Mutations in a minibinder against a Bradyrhizobium DUF1311 protein

The target was a DUF1311 domain-containing protein from Bradyrhizobium.

Target sequence: MLVLGTSAVRAQQSAEFDACMAKAEGVSTKMLDCGKAEIGKWDTRLNTAYQAVLASSKGEAHAQLLGEQRAWLKHHLSETHRLAADPNNGSVAFLDSQAFELKDIADRTLVLEKRAQGSR

Starting binder sequence: MDLFDLLPIRELNLPPYNVMVMAAYEIAEEASKEELREVIEKYREYAKKNPKLKPQIKKFIKIFEEAIKK

Here is the predicted structure of the unmutated complex.
């Protein structure tokens, strides 16, 4: 069994997610439920951060923010779909797709949260 | 392009609500009013066949309807 030690990966994953995954015991449907719950938490944070930056932006900065979010969104949905639709991975495709989805939504959220703090 | 497929509402593992709402606003910004009218009708039909998705689809339709008025 290969165990990957990481320090940075845990910044996007809560203790609740880790406990959920441990209880799933490798069962794909239970693992997907864990990921869905964690992604839902980031979804709320993402929206809060985006609305805050949007509210403080004007003119060209506002247009740039809209364009950046559009580009992120298109890639986020396209890549999530591509990974889930991979015919060679079966049920593992959904887990791979969700792993990307979780990391990508969390990374974007953190970027926006930093911008919201700096653009007062 | 088929605007109905831009919101992946047919997926078993749907993106979360706020991501889907953001996608709907993006579509509303880029689509013509005629395209929006067409996709609204497709979403109404899909909601009838998929009652669990009605609340989400009604939100998307409202976003599209507001864009048509502008």

None of these binders was made or assayed; all structures and effects on binding are predictions.

1. The first candidate, V19H, M22Y and A23Y, ranked far below the starting binder, which remained the baseline. These positions lay in the binder's second helix, where the V19 backbone had hydrogen-bonded to target D43, M22 had rested against target L46, and A23 had grazed target L73 and L77. The model found no reliable placement for the candidate; three bulky rings may have crowded this face.

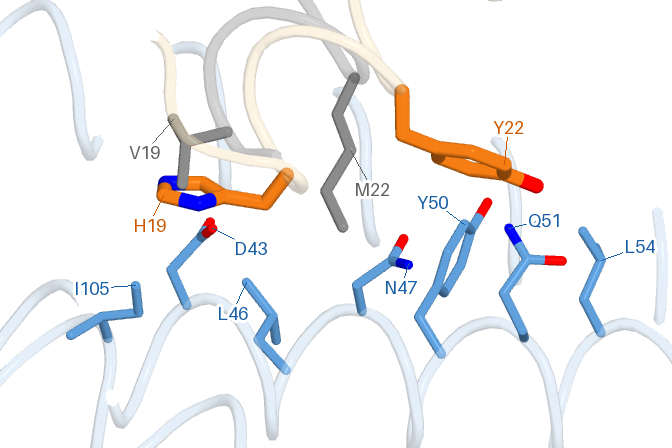
V19H and M22Y near target D43, L46 and Y50, with old side chains in gray, new ones in orange and target residues in blue. In every panel, a dashed line is a polar contact in that particular model; the text follows the consensus of the predictions, so the two can differ.

2. With E11D, N13L and M22L, the binder was far less likely to bind, by the model. E11 and N13, in its first helix, had only brushed the target, E11 at H81 and N13 at Q98 and E101, while M22 had contacted target L46. No dependable complex emerged, leaving the cause unresolved.

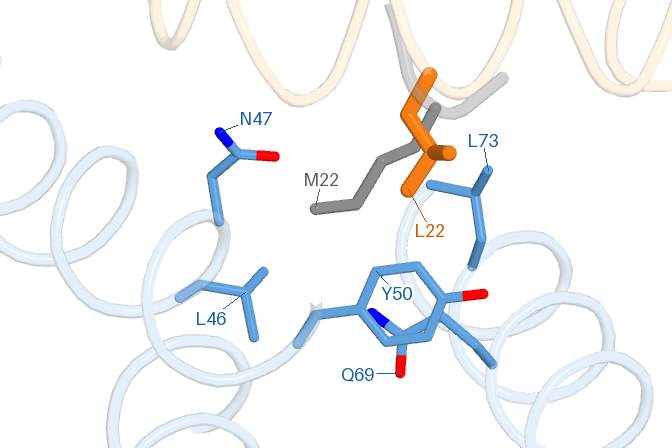
M22L beside target L46, Y50 and L73.

3. V19N with E26W was expected to reduce affinity sharply. Binder V19 gave way to a polar amide, and E26, in the second helix, could no longer form its salt bridge to target R70 once it became a large, neutral indole. The candidate could not be placed with confidence, so neither mutation could be singled out.

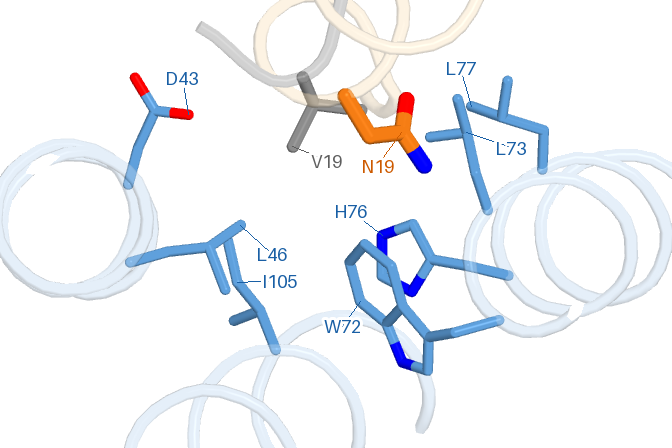
V19N, laid onto the earlier design's pose, near target D43, L46 and W72.

4. The predicted effect of E11F, N18T and A23S was strongly negative. Binder E11 and A23 had been marginal contacts, but N18 had lain against target D43 and N47, hydrogen-bonding to D43 through both backbone and side chain. Threonine may have been too short to substitute, although the binding mode was too uncertain to tell.

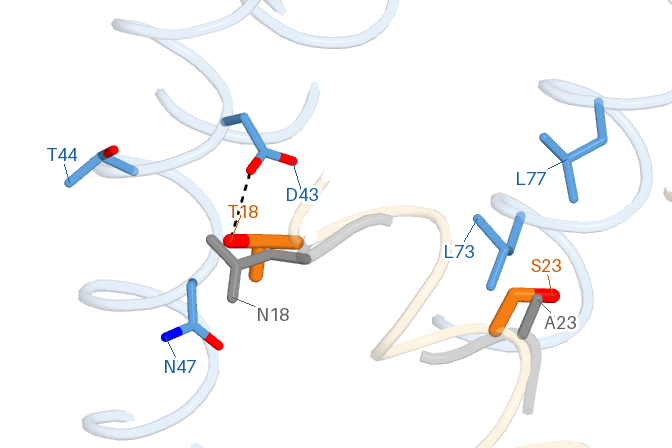
N18T and A23S with target D43, N47, L73 and L77.

5. E11D, M22F and E30K together ranked lower. Binder F22 met target Y50 and L73 in place of L46, and D11 lost the faint contact with target H81. In the second helix, E30K removed a salt bridge to target K74; replacing an attraction with a like charge plausibly contributed.

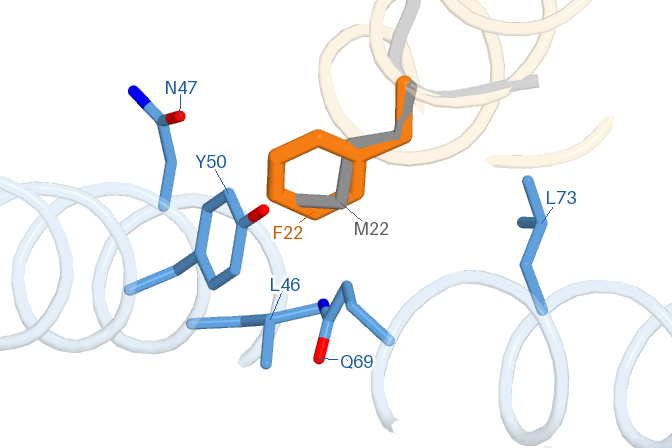
M22F among target L46, Y50 and L73.

6. P16V and E30W were predicted to destabilize the complex severely. P16, in the loop before the binder's second helix, had rested on target I39 and D43, and E30 had paired with target K74. Both became larger hydrophobic residues, and no credible arrangement remained to inspect.

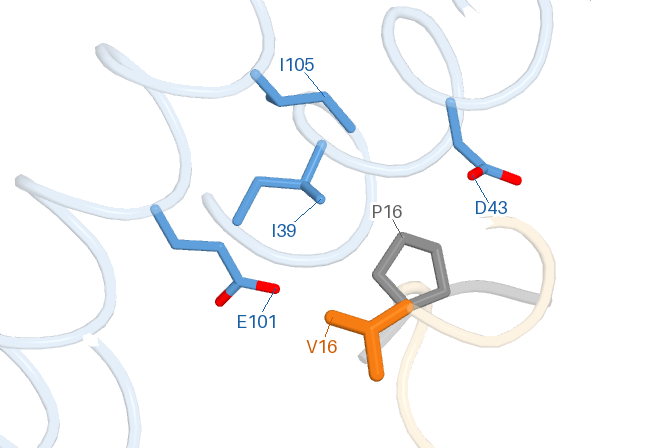
P16V, laid onto the earlier design's pose, near target I39 and D43.

7. P16F with E30R ranked far lower. The candidate put an aromatic ring in the same binder loop and a positive charge where glutamate had met target K74. Crowding or repulsion was possible, but the model again settled on no trustworthy complex.

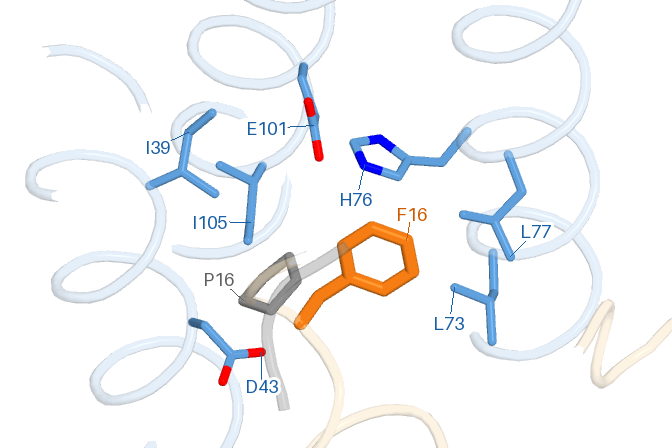
P16F near target I39, D43 and E101.

8. E26F alone was expected to enhance affinity and became the baseline. The binder's glutamate had engaged only target R70, whereas phenylalanine lay across target L66, Q69, R70 and L73. Binder N18 also gained a hydrogen bond to target N47. Covering the leucines and the nonpolar stretches of glutamine and arginine apparently outweighed losing the salt bridges from binder E26 to target R70 and from binder E30 to target K74.

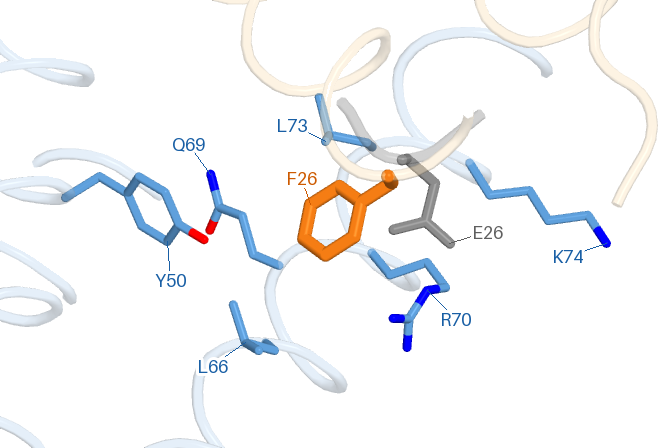
E26F with target L66, Q69, R70 and L73.

9. P8D left the ranking essentially unchanged and was not retained. Neither proline nor aspartate at this binder loop position made lasting contact with the target.

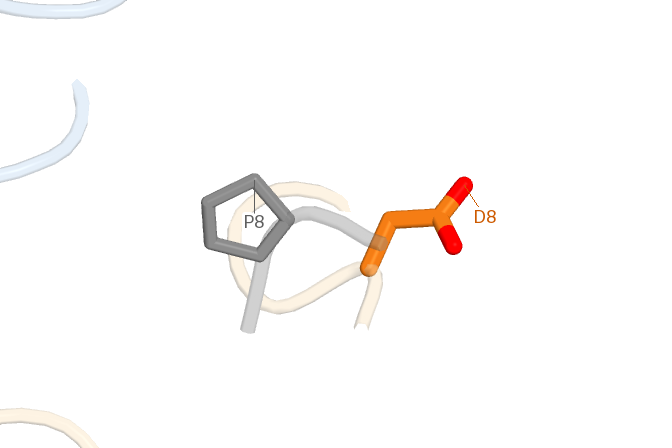
P8D, with no target residue close enough to be drawn.

10. F26Y made the binder less likely to bind, by the model. Tyrosine kept target R70 and L73 but lost L66 and Q69, and binder M22 lost contact with target L73. The added hydroxyl probably kept the ring from seating as fully on this partly nonpolar patch.

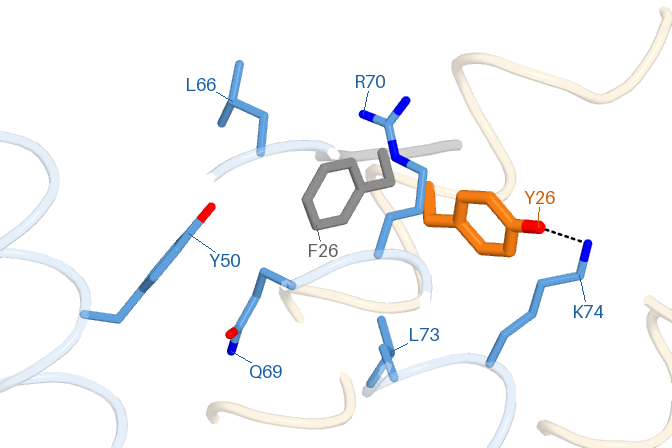
F26Y with target L66, Q69, R70 and L73.

11. The combination Y17K, V19I and M22I had a large negative predicted effect. At the start of the binder's second helix, K17 formed a salt bridge to target E101, and I19 reached target L46, W72, L73 and H76. However, I22 kept only target L73, giving up L46, N47 and Y50. The binder shifted: P8 met target L77, but P15 left it, and P16 left target I39 and D43. The new contacts apparently did not repay these losses.

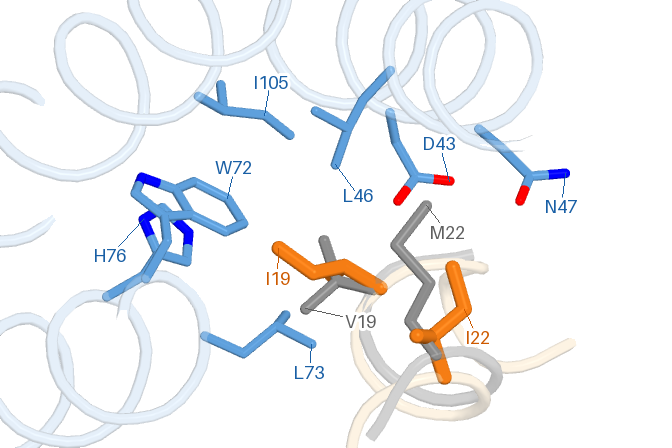
V19I and M22I near target L46, N47, W72 and L73.

12. P8D, P16G and M20K ranked far higher, and all three entered the baseline. Binder D8 and K20 made no lasting target contact, and G16 only skimmed target I39 and D43, where proline had packed. Neighboring P15 moved from target L77 to K36 and I39, binder E11 gained a hydrogen bond to target H81, and binder N18 lost its bond to target N47. Glycine may have let the loop settle better. P8D had been neutral alone, but the contributions of P16G and M20K were not separated.

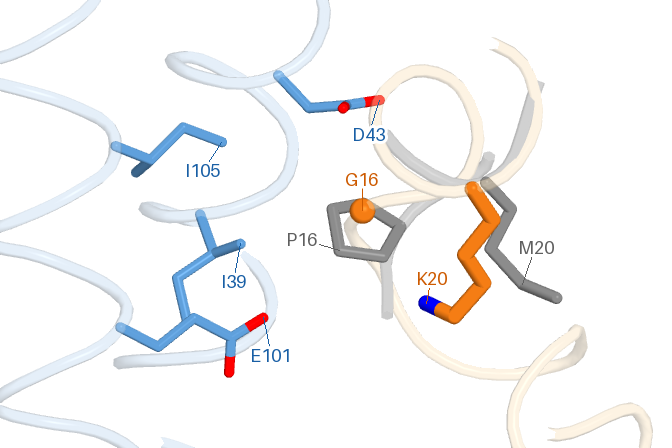
P16G and M20K, with target I39, D43, E101 and I105.

13. L3D with A23R was expected to reduce affinity. Near the binder's N-terminus, L3 had covered target L73 and K74, whereas aspartate scarcely reached K74, and binder L6 came away from target K74, L77 and S78. Binder R23 gained target L77 and binder P15 gained target E101, but these seemingly failed to offset the loosened leucine contacts.

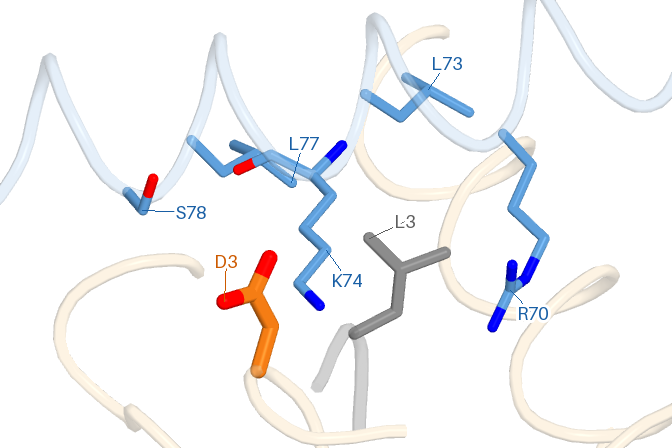
L3D near target L73, K74 and L77.

14. V19I and F26E were predicted to destabilize the complex greatly. Binder I19 extended valine's contact with target W72 to L46, L73, H76, L77 and I105. E26 restored the salt bridge to target R70 but surrendered L66, Q69 and L73, while binder L3 lost target L73 and binder L6 lost target S78. Given candidate 8, removing the phenylalanine was the likelier cause.

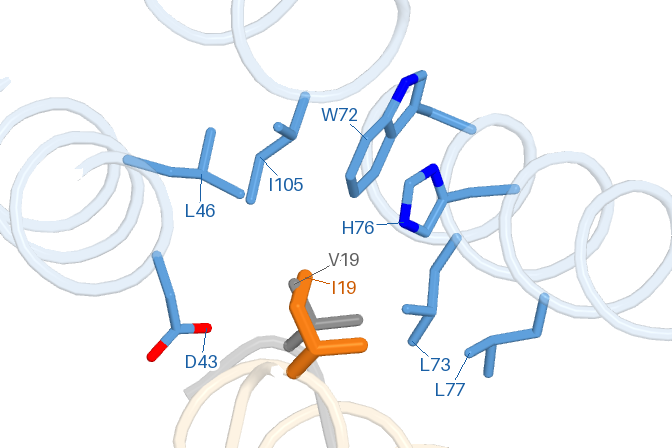
V19I among target L46, W72, L73 and H76.

15. The predicted effect of E11A with Y25K was positive, and both were carried into the baseline. Alanine gave up the hydrogen bond and most of the packing between binder E11 and target H81. That histidine instead met binder R10 and hydrogen-bonded to the backbone of binder L6, while binder L14 reached target T80. The smaller residue may have allowed a closer approach, but Y25K, in the second helix and without lasting target contact, could also have contributed.

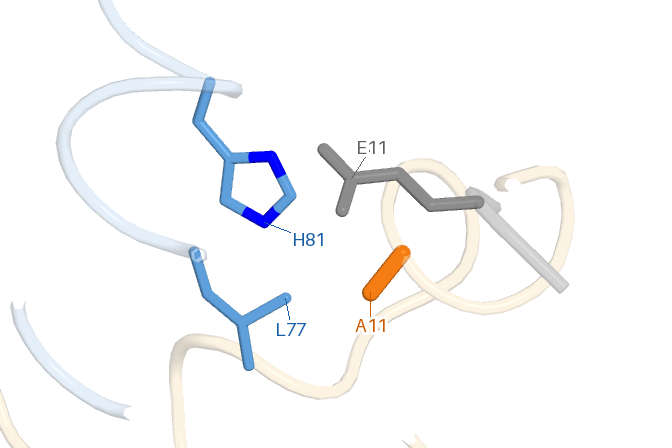
E11A near target L77 and H81, with the old binder laid onto the new pose.

16. R10K with F26E ranked much lower. Lysine kept the charge of binder R10 but not its contact with target H81, perhaps for want of arginine's flat guanidinium group. E26 again traded broad packing for a salt bridge to target R70. Binder L6, L14 and P15 also lost their contacts with target H81, T80 and E101, respectively.

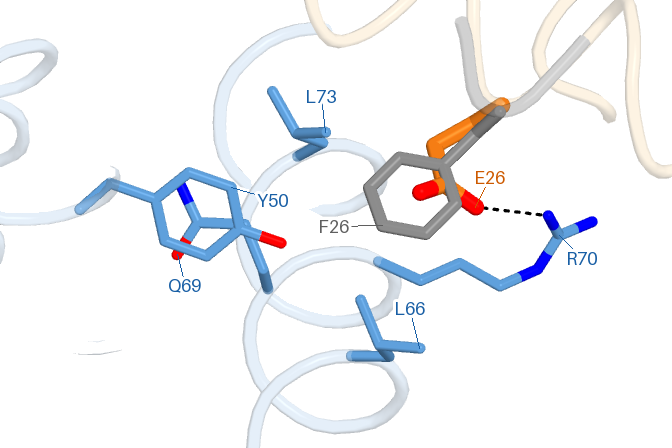
F26E with target L66, Q69, R70 and L73.

17. L3E and R10V left the binder much less likely to bind, by the model. Binder E3 lost target L73 and only grazed K74, V10 fell away from target H81, and binder L6 lost target L77, S78 and H81. As in candidate 13, an acid at position 3 accompanied a loosening of L6, suggesting that the two leucines worked together.

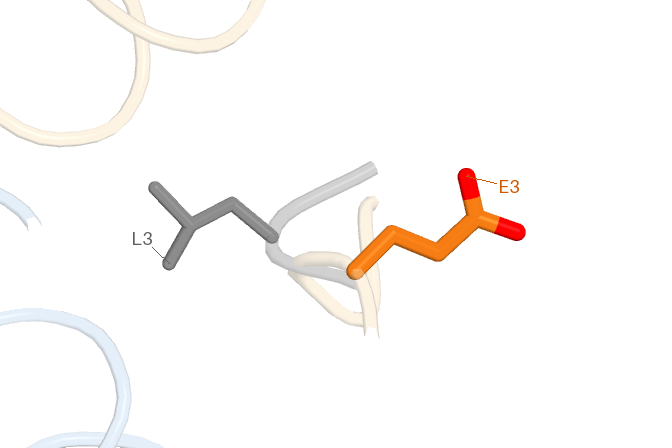
L3E, with the old binder laid onto the new pose and no target residue close enough to be drawn.

18. L12K, N18G and F26E were expected to reduce affinity substantially. Binder position 12, in the first helix, stayed clear of the target. G18 kept the backbone bond to target D43 but lost asparagine's side-chain bonds and packing at target D43 and N47. Binder E26 and E30 paired with target R70 and K74, yet the phenylalanine's broad contact was gone, and binder L3, R10 and L14 lost target L73, H81 and T80, respectively. The salt bridges again seemed poor compensation.

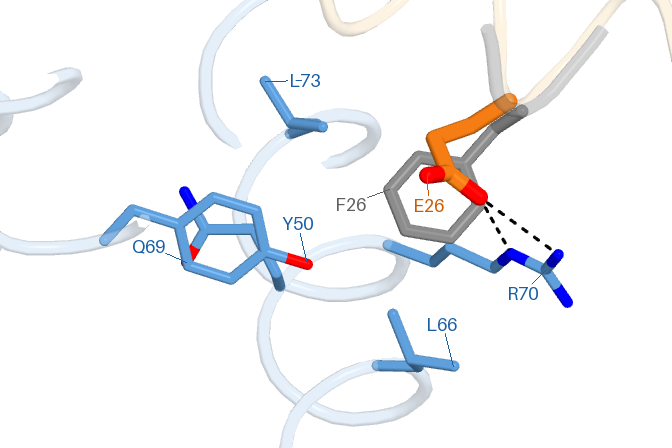
F26E beside target L66, R70 and L73.

The best design was candidate 15, carrying P8D, E11A, P16G, M20K, Y25K and E26F. It ranked far above the starting binder, with a confidently predicted interface.

Final binder sequence: MDLFDLLDIRALNLPGYNVKVMAAKFIAEEASKEELREVIEKYREYAKKNPKLKPQIKKFIKIFEEAIKK

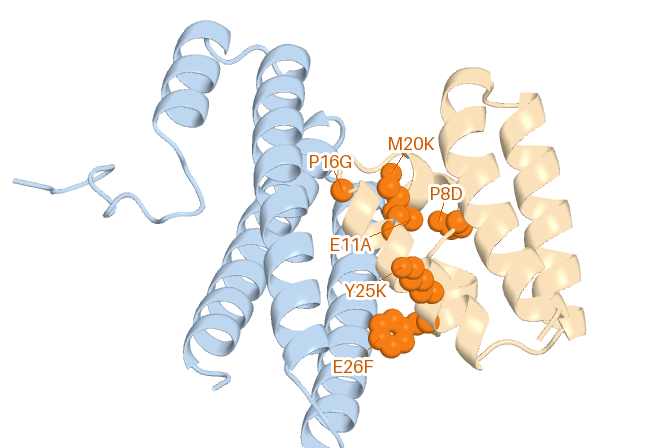
The final complex, with the target in pale blue, the binder in pale orange and the side chains that differ from the start as orange spheres.

Against this target, the predictions most clearly favor phenylalanine at binder position 26, covering target L66, Q69, R70 and L73; glutamate and tyrosine both ranked lower. Binder D2 and E30 can supply the salt bridges to target R70 instead. Along the second helix, the favored design offers its backbone at positions 17 to 19 to target D43, an asparagine at 18 to target D43 and N47, a compact valine at 19 to target W72 and I105, and a flexible methionine at 22 to target L46, N47, Y50 and L73.

The remaining preferences, like those at 18, 19 and 22, rest on combined mutations and are less certain. The predictions favor binder leucines at 3 and 6 along target L73, K74, L77 and S78, arginine at 10 against target H81 with a small residue at 11, and leucine at 14 on target T80. They also favor binder P15 against target K36, I39 and E101, followed by glycine. They caution against acids at binder position 3, larger hydrophobic residues at 16, and added contacts at one position that come at the expense of packing elsewhere.